Reading a nanobody interface one change at a time

The starting design is a nanobody that sits against two helical stretches, and the loops beside them, of an HPt domain-containing protein from Fibrobacter. Every structure and every effect on binding described here comes from computation, not from experiment.

Target sequence: MTLSEFYSSLGESLDAVLERLRMESRVAKYLGLFLNDPSFSELKAAFAANDAKTAFRAAHTLKGVAANLGLNKLSASSSELTEDLRPEAFTANSQALLEKVEADYVAAVAGIKQLN

Starting nanobody sequence: QVQLVESGGALVQPGGSLRLSCAASGFTSSSNLYRWYRQAPGKEREWVAGIIISDSMTAYEDSVKGRFTISRDDARNTVYLQMNSLKPEDTAVYYCAKVDKTPSGSYYEYWGQGTQVTVSS

A model of the two together, with the target as the first chain:
């Protein structure tokens, strides 16, 4: 799967991310590094720990990393969870918002693993 | 109808071990988040441990880390808390909680009725 096919499969645009990163080789490198980014696992661990402060910070980091990589769906769902958690307390919506982030994260990771 | 039933609480001497069980029934499988809490007499309820079933990710409160282990048995819809090297300060009612959907689709943290753990010589 090419970079262009990867971004298209997620409903995203490679051209938009190239405006920031300039080079396809850099985009591919940073997508590979994203597989090792700890933010999503930290976010899930914070939910397991009932730790809304840590969950907020992890969601906020994931939002930024996703935005820099042109993963705008994941960035948007992470942003929505970030705003829910900004008071540093879980709400009745927090679990549903986490599931939305997880779906977007899993889709992105699956696509990155299929890059040539 | 949803139900969480804790068991395994007992009186033990300091340094002893116990295994608590939390049997879940009637839940949907949409959420896989369990937590253990405890409440000592005269104190607020505190989080102790948590697990995300799908990837077995665990988290522990600092004072129990290395002594307590959360695990699961999917076939029995049961989560466990293995408690080793028990101390008098671990004396509390222990509660299992599960985050899952209500019939109306909202998320709620469901609680069991608790099981008493007493660590005393």

Residues are numbered sequentially along each chain, not by an antibody scheme. In the binder's CDR1, Leu33 rests on target Phe47 and Ala48, while Arg35 hydrogen-bonds to target Asn50 and the backbone of target Phe47. From the framework, Tyr37 also bonds to target Asn50, and Trp47 covers target Ala48 and Ala49, bonding to the backbone of the former.

In CDR2, Ile52 meets target Lys44 and Ala48, Asp55 forms a salt bridge with that lysine, and Met57 lies across target Ser41, Lys44 and Ala45. In CDR3, Val99 and Tyr107 lean on target Gln95, and the tyrosine also reaches target Ala96 and Glu99. Each trial changes the binder, starting from the best design so far, called the baseline.

What would you expect Met57 to Thr to do to binding, if anything? Prediction: probably strengthen it. Threonine gives up target Ser41 but stays against target Lys44 and Ala45. A short, branched side chain may cover this patch with less flexibility to lose than methionine. Thr57 joins the baseline.

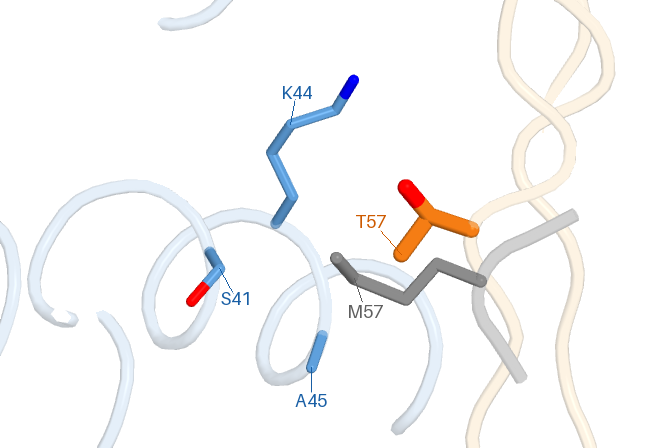
Met57 to Thr, with the old side chain in gray, the new one in orange, and target Ser41, Lys44 and Ala45 in blue. Only one of the repeated predictions is pictured each time, with dashes for its possible hydrogen bonds; the text goes by what most predictions agree on, which may be fewer bonds.

Where would you sort Asp55 to Phe: stronger binder, weaker binder or no change? Prediction: weaker binder. The ring contacts target Phe40, Lys44 and Glu102, and a negative charge no longer sits near that glutamate, but the salt bridge to the lysine is gone. The charge pair seems worth more than the new packing, and Asp55 stays.

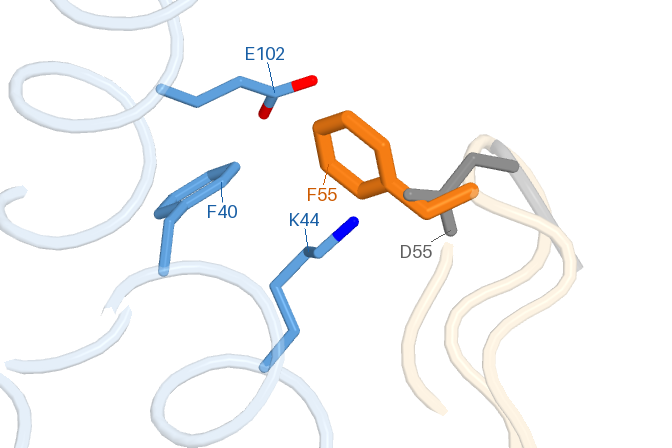
Asp55 to Phe beside target Phe40, Lys44 and Glu102.

True or false: Arg35 to Ala together with Ala59 to Leu strengthens binding? Prediction: false; binding gets much weaker. The variant finds no reliable placement on the target. In the baseline, Arg35 bonds to target Asn50 and the backbone of target Phe47 and Ala48, while Ala59 fits against target Ala48 and Ala49. Lost bonds, crowding or both could be responsible, and neither change is kept.

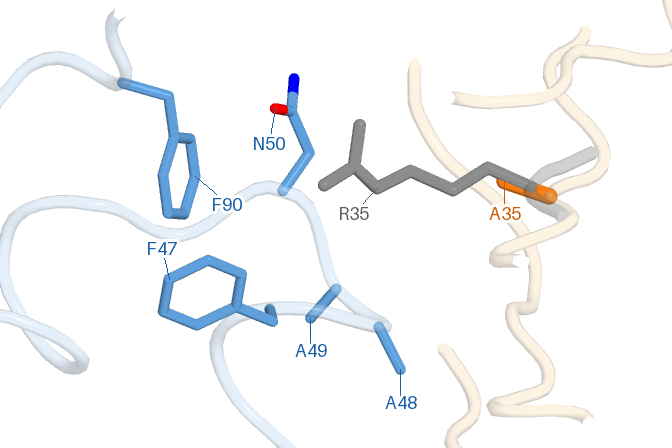
Arg35 to Ala, overlaid on the earlier pose, near target Phe47, Ala48 and Asn50.

How would you expect Ile51 to Leu to affect binding? Prediction: probably little or not at all. Either side chain only grazes target Ala48, so exchanging these similar hydrophobic residues plausibly leaves the interface undisturbed. The baseline keeps Ile51.

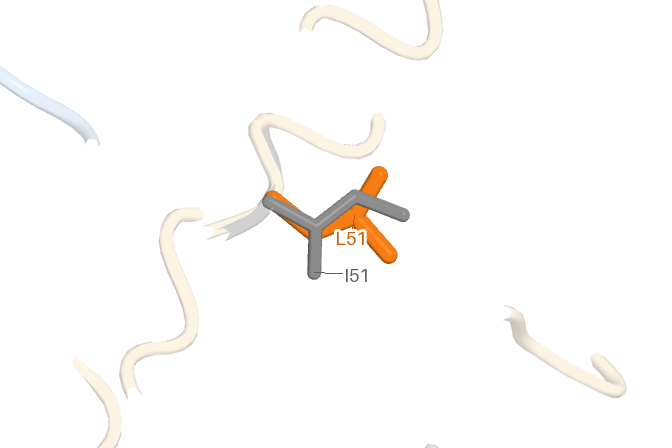
Ile51 to Leu, with no target residue close enough to be drawn.

Stronger, weaker or unchanged: which bin takes Thr57 to Ser with Ser106 to Glu? Prediction: a much weaker binder. Threonine sits against target Lys44 and Ala45, whereas serine merely brushes target Lys44 and Ala48. Binder position 106 loses its faint touch on target Ala92, and binder Arg35 stops packing against target Ala48. The missing methyl group at 57 may matter, but the two changes cannot be separated here, and both are dropped.

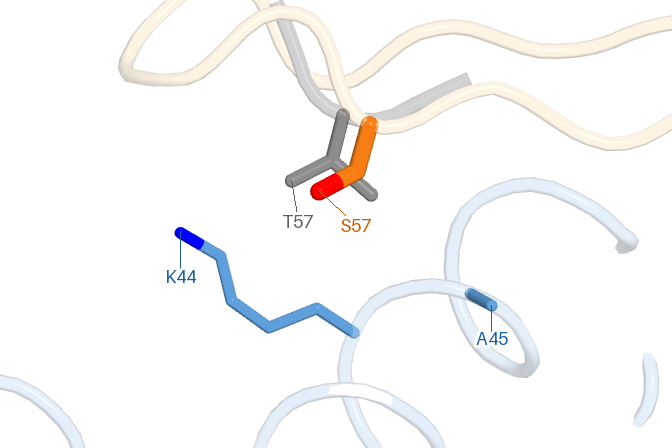
Thr57 to Ser beside target Lys44 and Ala45.

True or false: Ala59 to Asp improves binding? Prediction: false; binding is far weaker. No convincing complex emerges. The alanine faces target Ala48 and Ala49, whose methyl groups offer nothing to a carboxylate, so the likely cost is pressing a charge into a snug, nonpolar spot. Ala59 stays.

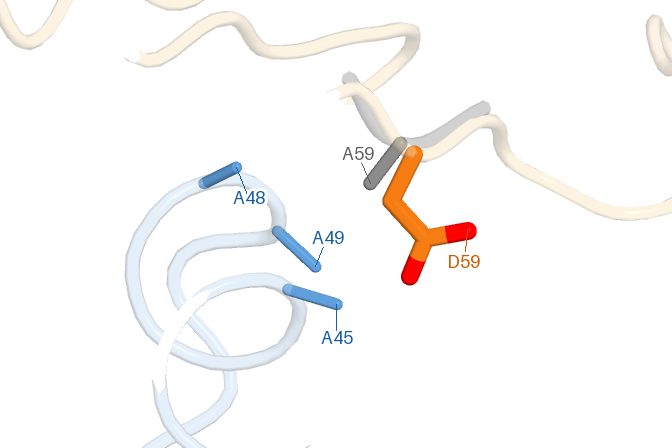
Ala59 to Asp with target Ala45, Ala48 and Ala49.

What do you expect from Thr57 to Gly? Prediction: probably much weaker binding. Without a side chain, the position only skims target Lys44, Ala45 and Ala48. Binder Asp55 is no longer close to the like charge of target Glu102, but any relief is evidently too small. Lost packing and a looser backbone are both plausible causes, and Thr57 remains.

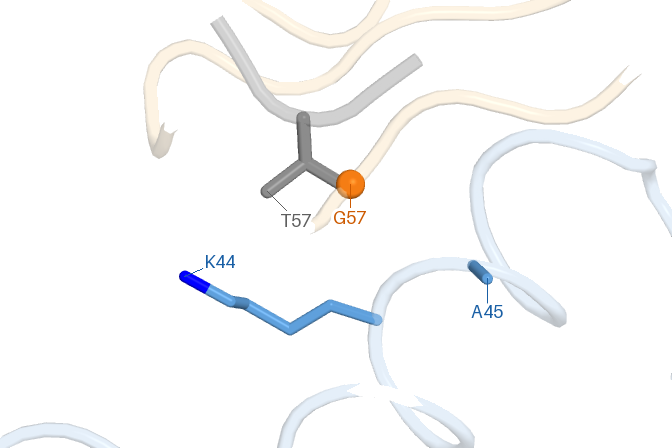
Thr57 to Gly beside target Lys44 and Ala45.

Would you file Gly50 to Tyr with Ser106 to Ile under stronger, weaker or no change? Prediction: a far weaker binder. The original residues lie at the edge of contact, Gly50 with target Ala48 and Ser106 with target Ala92, and the variant cannot be placed with confidence. There may be no room for a ring where the glycine sits, though neither change is tested alone. Both are set aside.

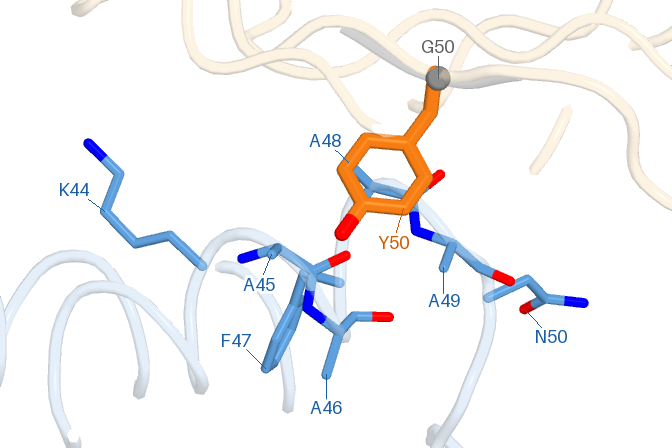
Gly50 to Tyr, overlaid on the earlier pose, with the target stretch from Lys44 to Asn50.

True or false: Arg35 to Phe with Tyr107 to Phe tightens binding? Prediction: false; binding gets much weaker. Phenylalanine can supply neither the arginine's hydrogen bonds around target Asn50 nor the tyrosine's bond to target Glu99, and no dependable binding arrangement is found. This suggests that polar groups matter at one or both sites. The baseline stands.

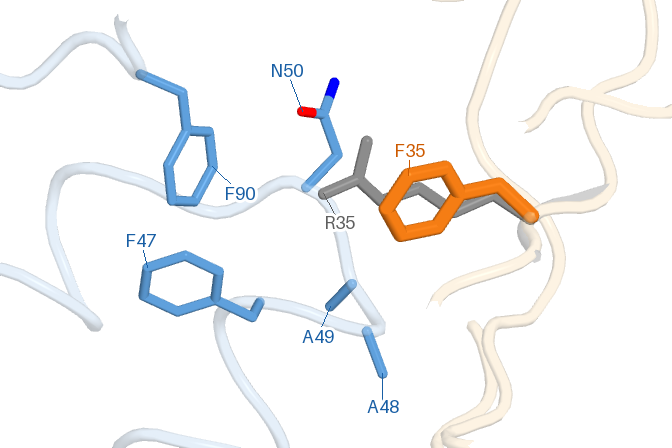
Arg35 to Phe, overlaid on the earlier pose, near target Phe47, Ala48, Asn50 and Phe90.

What would Tyr107 to Asn do to the strength of binding? Prediction: probably weaken it greatly. Tyrosine lies along target Gln95 and Ala96, bonds to target Glu99 and makes a backbone hydrogen bond with target Ala92. Asparagine only rests against that alanine. Binder Leu33 and Trp47 gain contacts, but binder Tyr37 loses its bond to target Asn50. The shorter side chain seems unable to span this surface, and Tyr107 is retained.

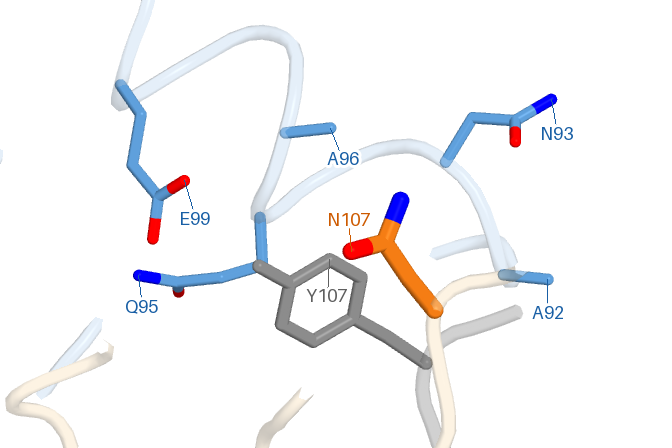
Tyr107 to Asn with target Ala92, Gln95, Ala96 and Glu99.

How would you sort Ile52 to Leu with Val99 to Ala: stronger, weaker or the same? Prediction: a much weaker binder. Leucine still meets target Lys44, but alanine falls short of target Gln95, and binder Leu33 and Arg35 both lose their packing against target Ala48. The contacts hint at position 99, although the altered shape at 52 could contribute. Neither change carries forward.

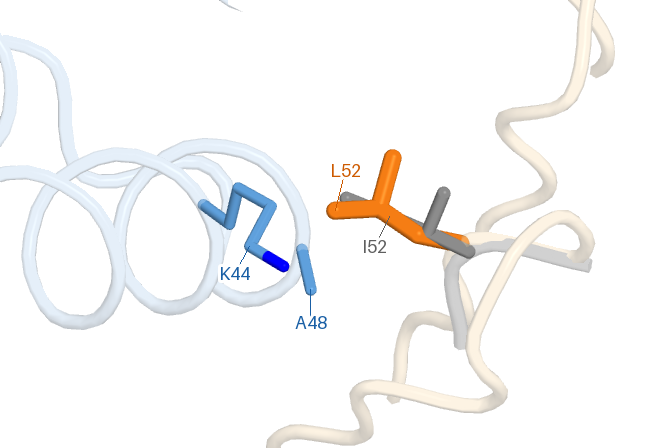
Ile52 to Leu beside target Lys44 and Ala48.

True or false: Leu33 to Ser strengthens binding? Prediction: false; binding falls sharply. Leucine covers target Phe47 and Ala48, and with serine the binder has no well-defined position. A small polar residue probably leaves this hydrophobic patch poorly covered. Leu33 stays.

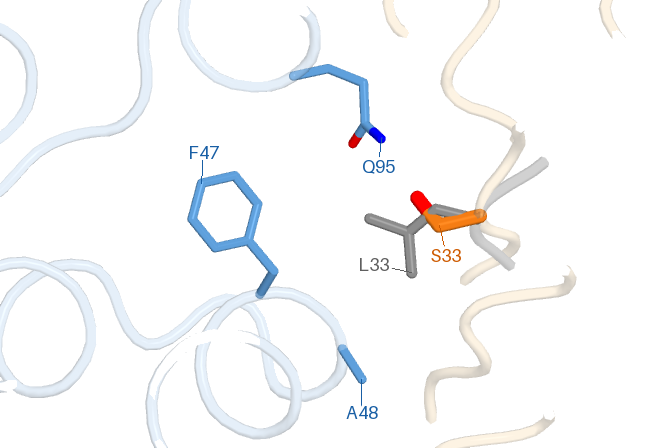
Leu33 to Ser with target Phe47, Ala48 and Gln95.

What effect, if any, would you expect from Val99 to Leu? Prediction: probably none to speak of. Leucine leans on target Gln95 as valine does, and although binder Arg35 loses its packing against target Ala48, the extra carbon appears to be tolerated. The baseline keeps Val99.

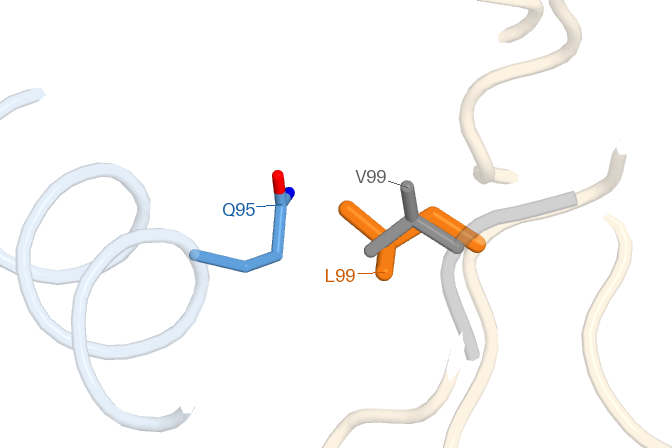
Val99 to Leu beside target Gln95.

Which bin fits Val99 to Gln: stronger binder, weaker binder or no change? Prediction: weaker binder. Two glutamines could in principle hydrogen-bond, but the new side chain makes only glancing contact with target Gln95. It seems to surrender the packing that valine and leucine provide without gaining a bond, and it is not kept.

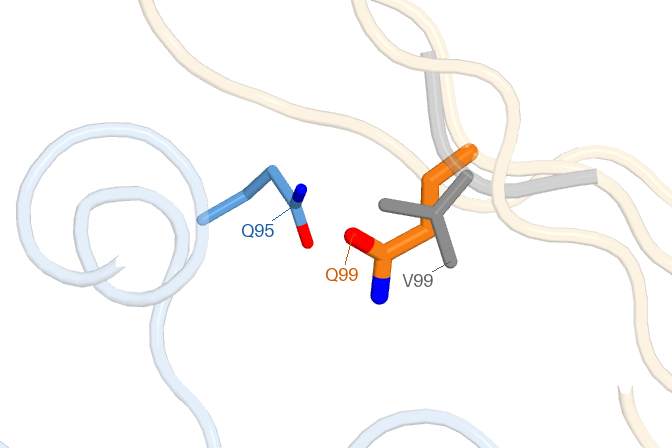
Val99 to Gln beside target Gln95.

True or false: Ile52 to Phe strengthens binding? Prediction: true, binding improves. In the baseline, isoleucine rests only on target Lys44. Phenylalanine keeps that contact and extends to target Phe47, Ala48 and Leu98, so its broad ring appears to fill a hydrophobic patch spanning both helices. Phe52 joins Thr57 in the baseline.

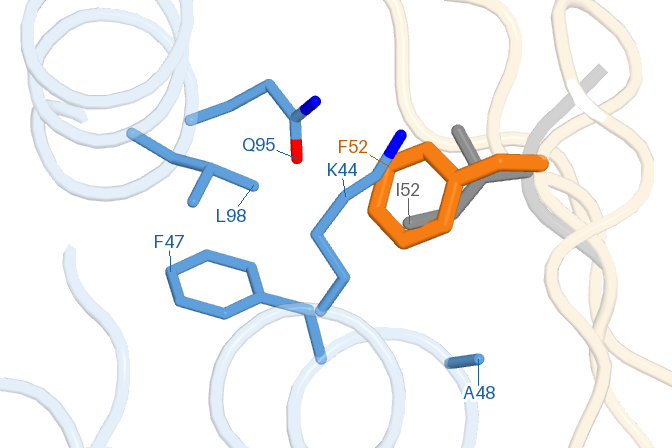
Ile52 to Phe with target Lys44, Phe47, Ala48 and Leu98.

What would you expect Thr57 to Trp with Tyr107 to Leu to do? Prediction: probably weaken binding. Threonine now contacts just target Lys44, and tryptophan adds target Ser41 and Ala45. Leucine sits on the target loop at Phe90, Thr91 and Ala92, without the tyrosine's hydrogen bonds. Binder Leu33 and Ala59 also lose contacts. This pair alone cannot tell us which change is costly, and the baseline holds.

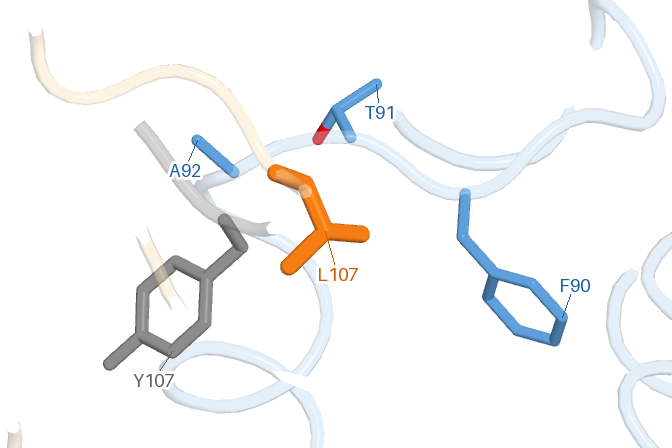
Tyr107 to Leu, with the old binder overlaid on the new pose, near target Phe90, Thr91 and Ala92.

Stronger, weaker or no change: where does Thr57 to Trp belong on its own? Prediction: weaker binder. Tryptophan again covers target Ser41, Lys44 and Ala45, but binder Leu33 and Phe52 both lose target Phe47, and Phe52 also loses target Ala48. The bulky ring may ease its neighbours off the hydrophobic patch, so the previous setback need not come from Leu107. The change is not adopted.

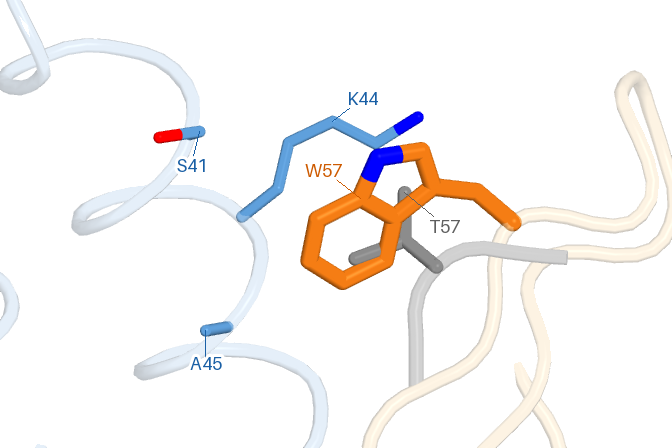
Thr57 to Trp beside target Ser41, Lys44 and Ala45.

True or false: Thr57 to Trp with Val99 to Pro strengthens binding? Prediction: true, binding improves. Tryptophan makes the same contacts as before, while valine's packing gives way to hydrogen bonds from the backbone of binder Pro99 and Asn32 to target Gln95. Binder Lys101 gains target Ala92 and binder Tyr107 gains target Phe90, although binder Phe52 and Ala59 lose target Ala48, and Ala59 also loses target Ala49.

Since tryptophan alone is unfavorable, proline makes the difference in this setting, perhaps by holding CDR3 in a better-fitting shape. Whether it would help without tryptophan is untested. Both changes enter the baseline.

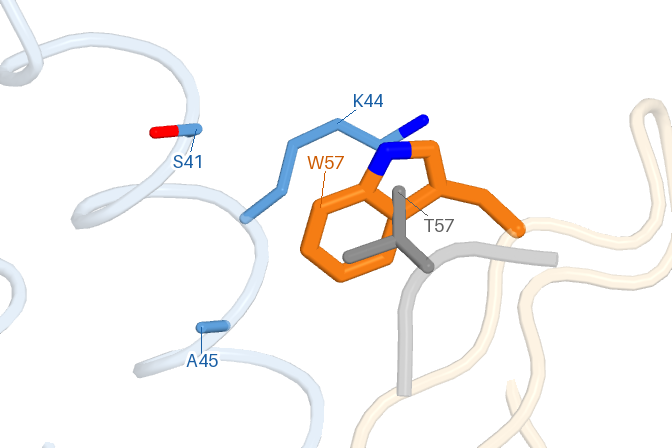
Thr57 to Trp in this paired change, with target Ser41, Lys44 and Ala45.

What would you expect Phe52 to Lys to do to binding? Prediction: probably weaken it severely. The ring lies against target Lys44, Phe47 and Leu98, and its replacement yields no trustworthy complex. Lysine would bring a positive charge onto a hydrophobic patch beside another lysine, which likely explains the loss. Phe52 stays.

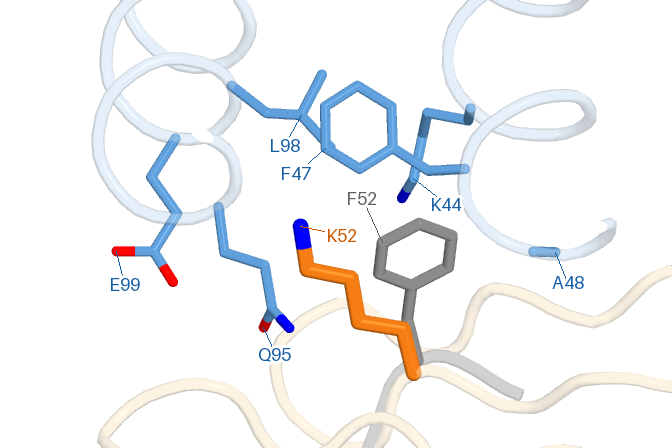
Phe52 to Lys, overlaid on the earlier pose, near target Lys44, Phe47 and Leu98.

The best design of the series carries Ile52 to Phe, Met57 to Trp (by way of threonine) and Val99 to Pro. It is predicted to bind far better than the starting design, and its interface is modelled with confidence.

Final nanobody sequence: QVQLVESGGALVQPGGSLRLSCAASGFTSSSNLYRWYRQAPGKEREWVAGIFISDSWTAYEDSVKGRFTISRDDARNTVYLQMNSLKPEDTAVYYCAKPDKTPSGSYYEYWGQGTQVTVSS

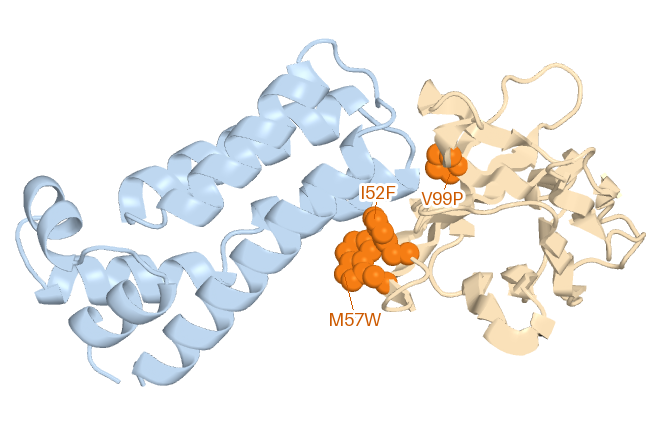
The whole final complex, with the target in pale blue, the binder in pale orange and the side chains that differ from the start as orange spheres.

What, then, does this target want from a binder? The predictions favor hydrophobic cover over target Phe47, Ala48 and Leu98, supplied by binder Leu33, Trp47 and an aromatic ring at position 52. Around it they favor polar partners: binder Arg35 and Tyr37 for target Asn50, and binder Asp55 for target Lys44. The case for binder Tyr37 and Trp47 rests on contacts alone, and that for Arg35 on contacts and paired changes.

At binder position 57 they favor a side chain that rests on target Lys44, either compact threonine or, when Pro99 accompanies it, tryptophan. Binder position 99 should engage target Gln95, through valine or leucine packing or the backbone bond seen with proline. Tyrosine is the best-supported choice at binder position 107, where it ends up against the target loop from Phe90 to Ala92.

The predictions argue against aspartate at binder position 59, lysine at 52, glycine at 57, glutamine at 99, small polar residues at 33 or 107, and trading the salt bridge at 55 for a ring. Bulk at binder positions 50 and 59 is suspect, though seen only in paired changes. They also favor judging each change across the whole interface, because a side chain that gains contacts can cost its neighbours theirs.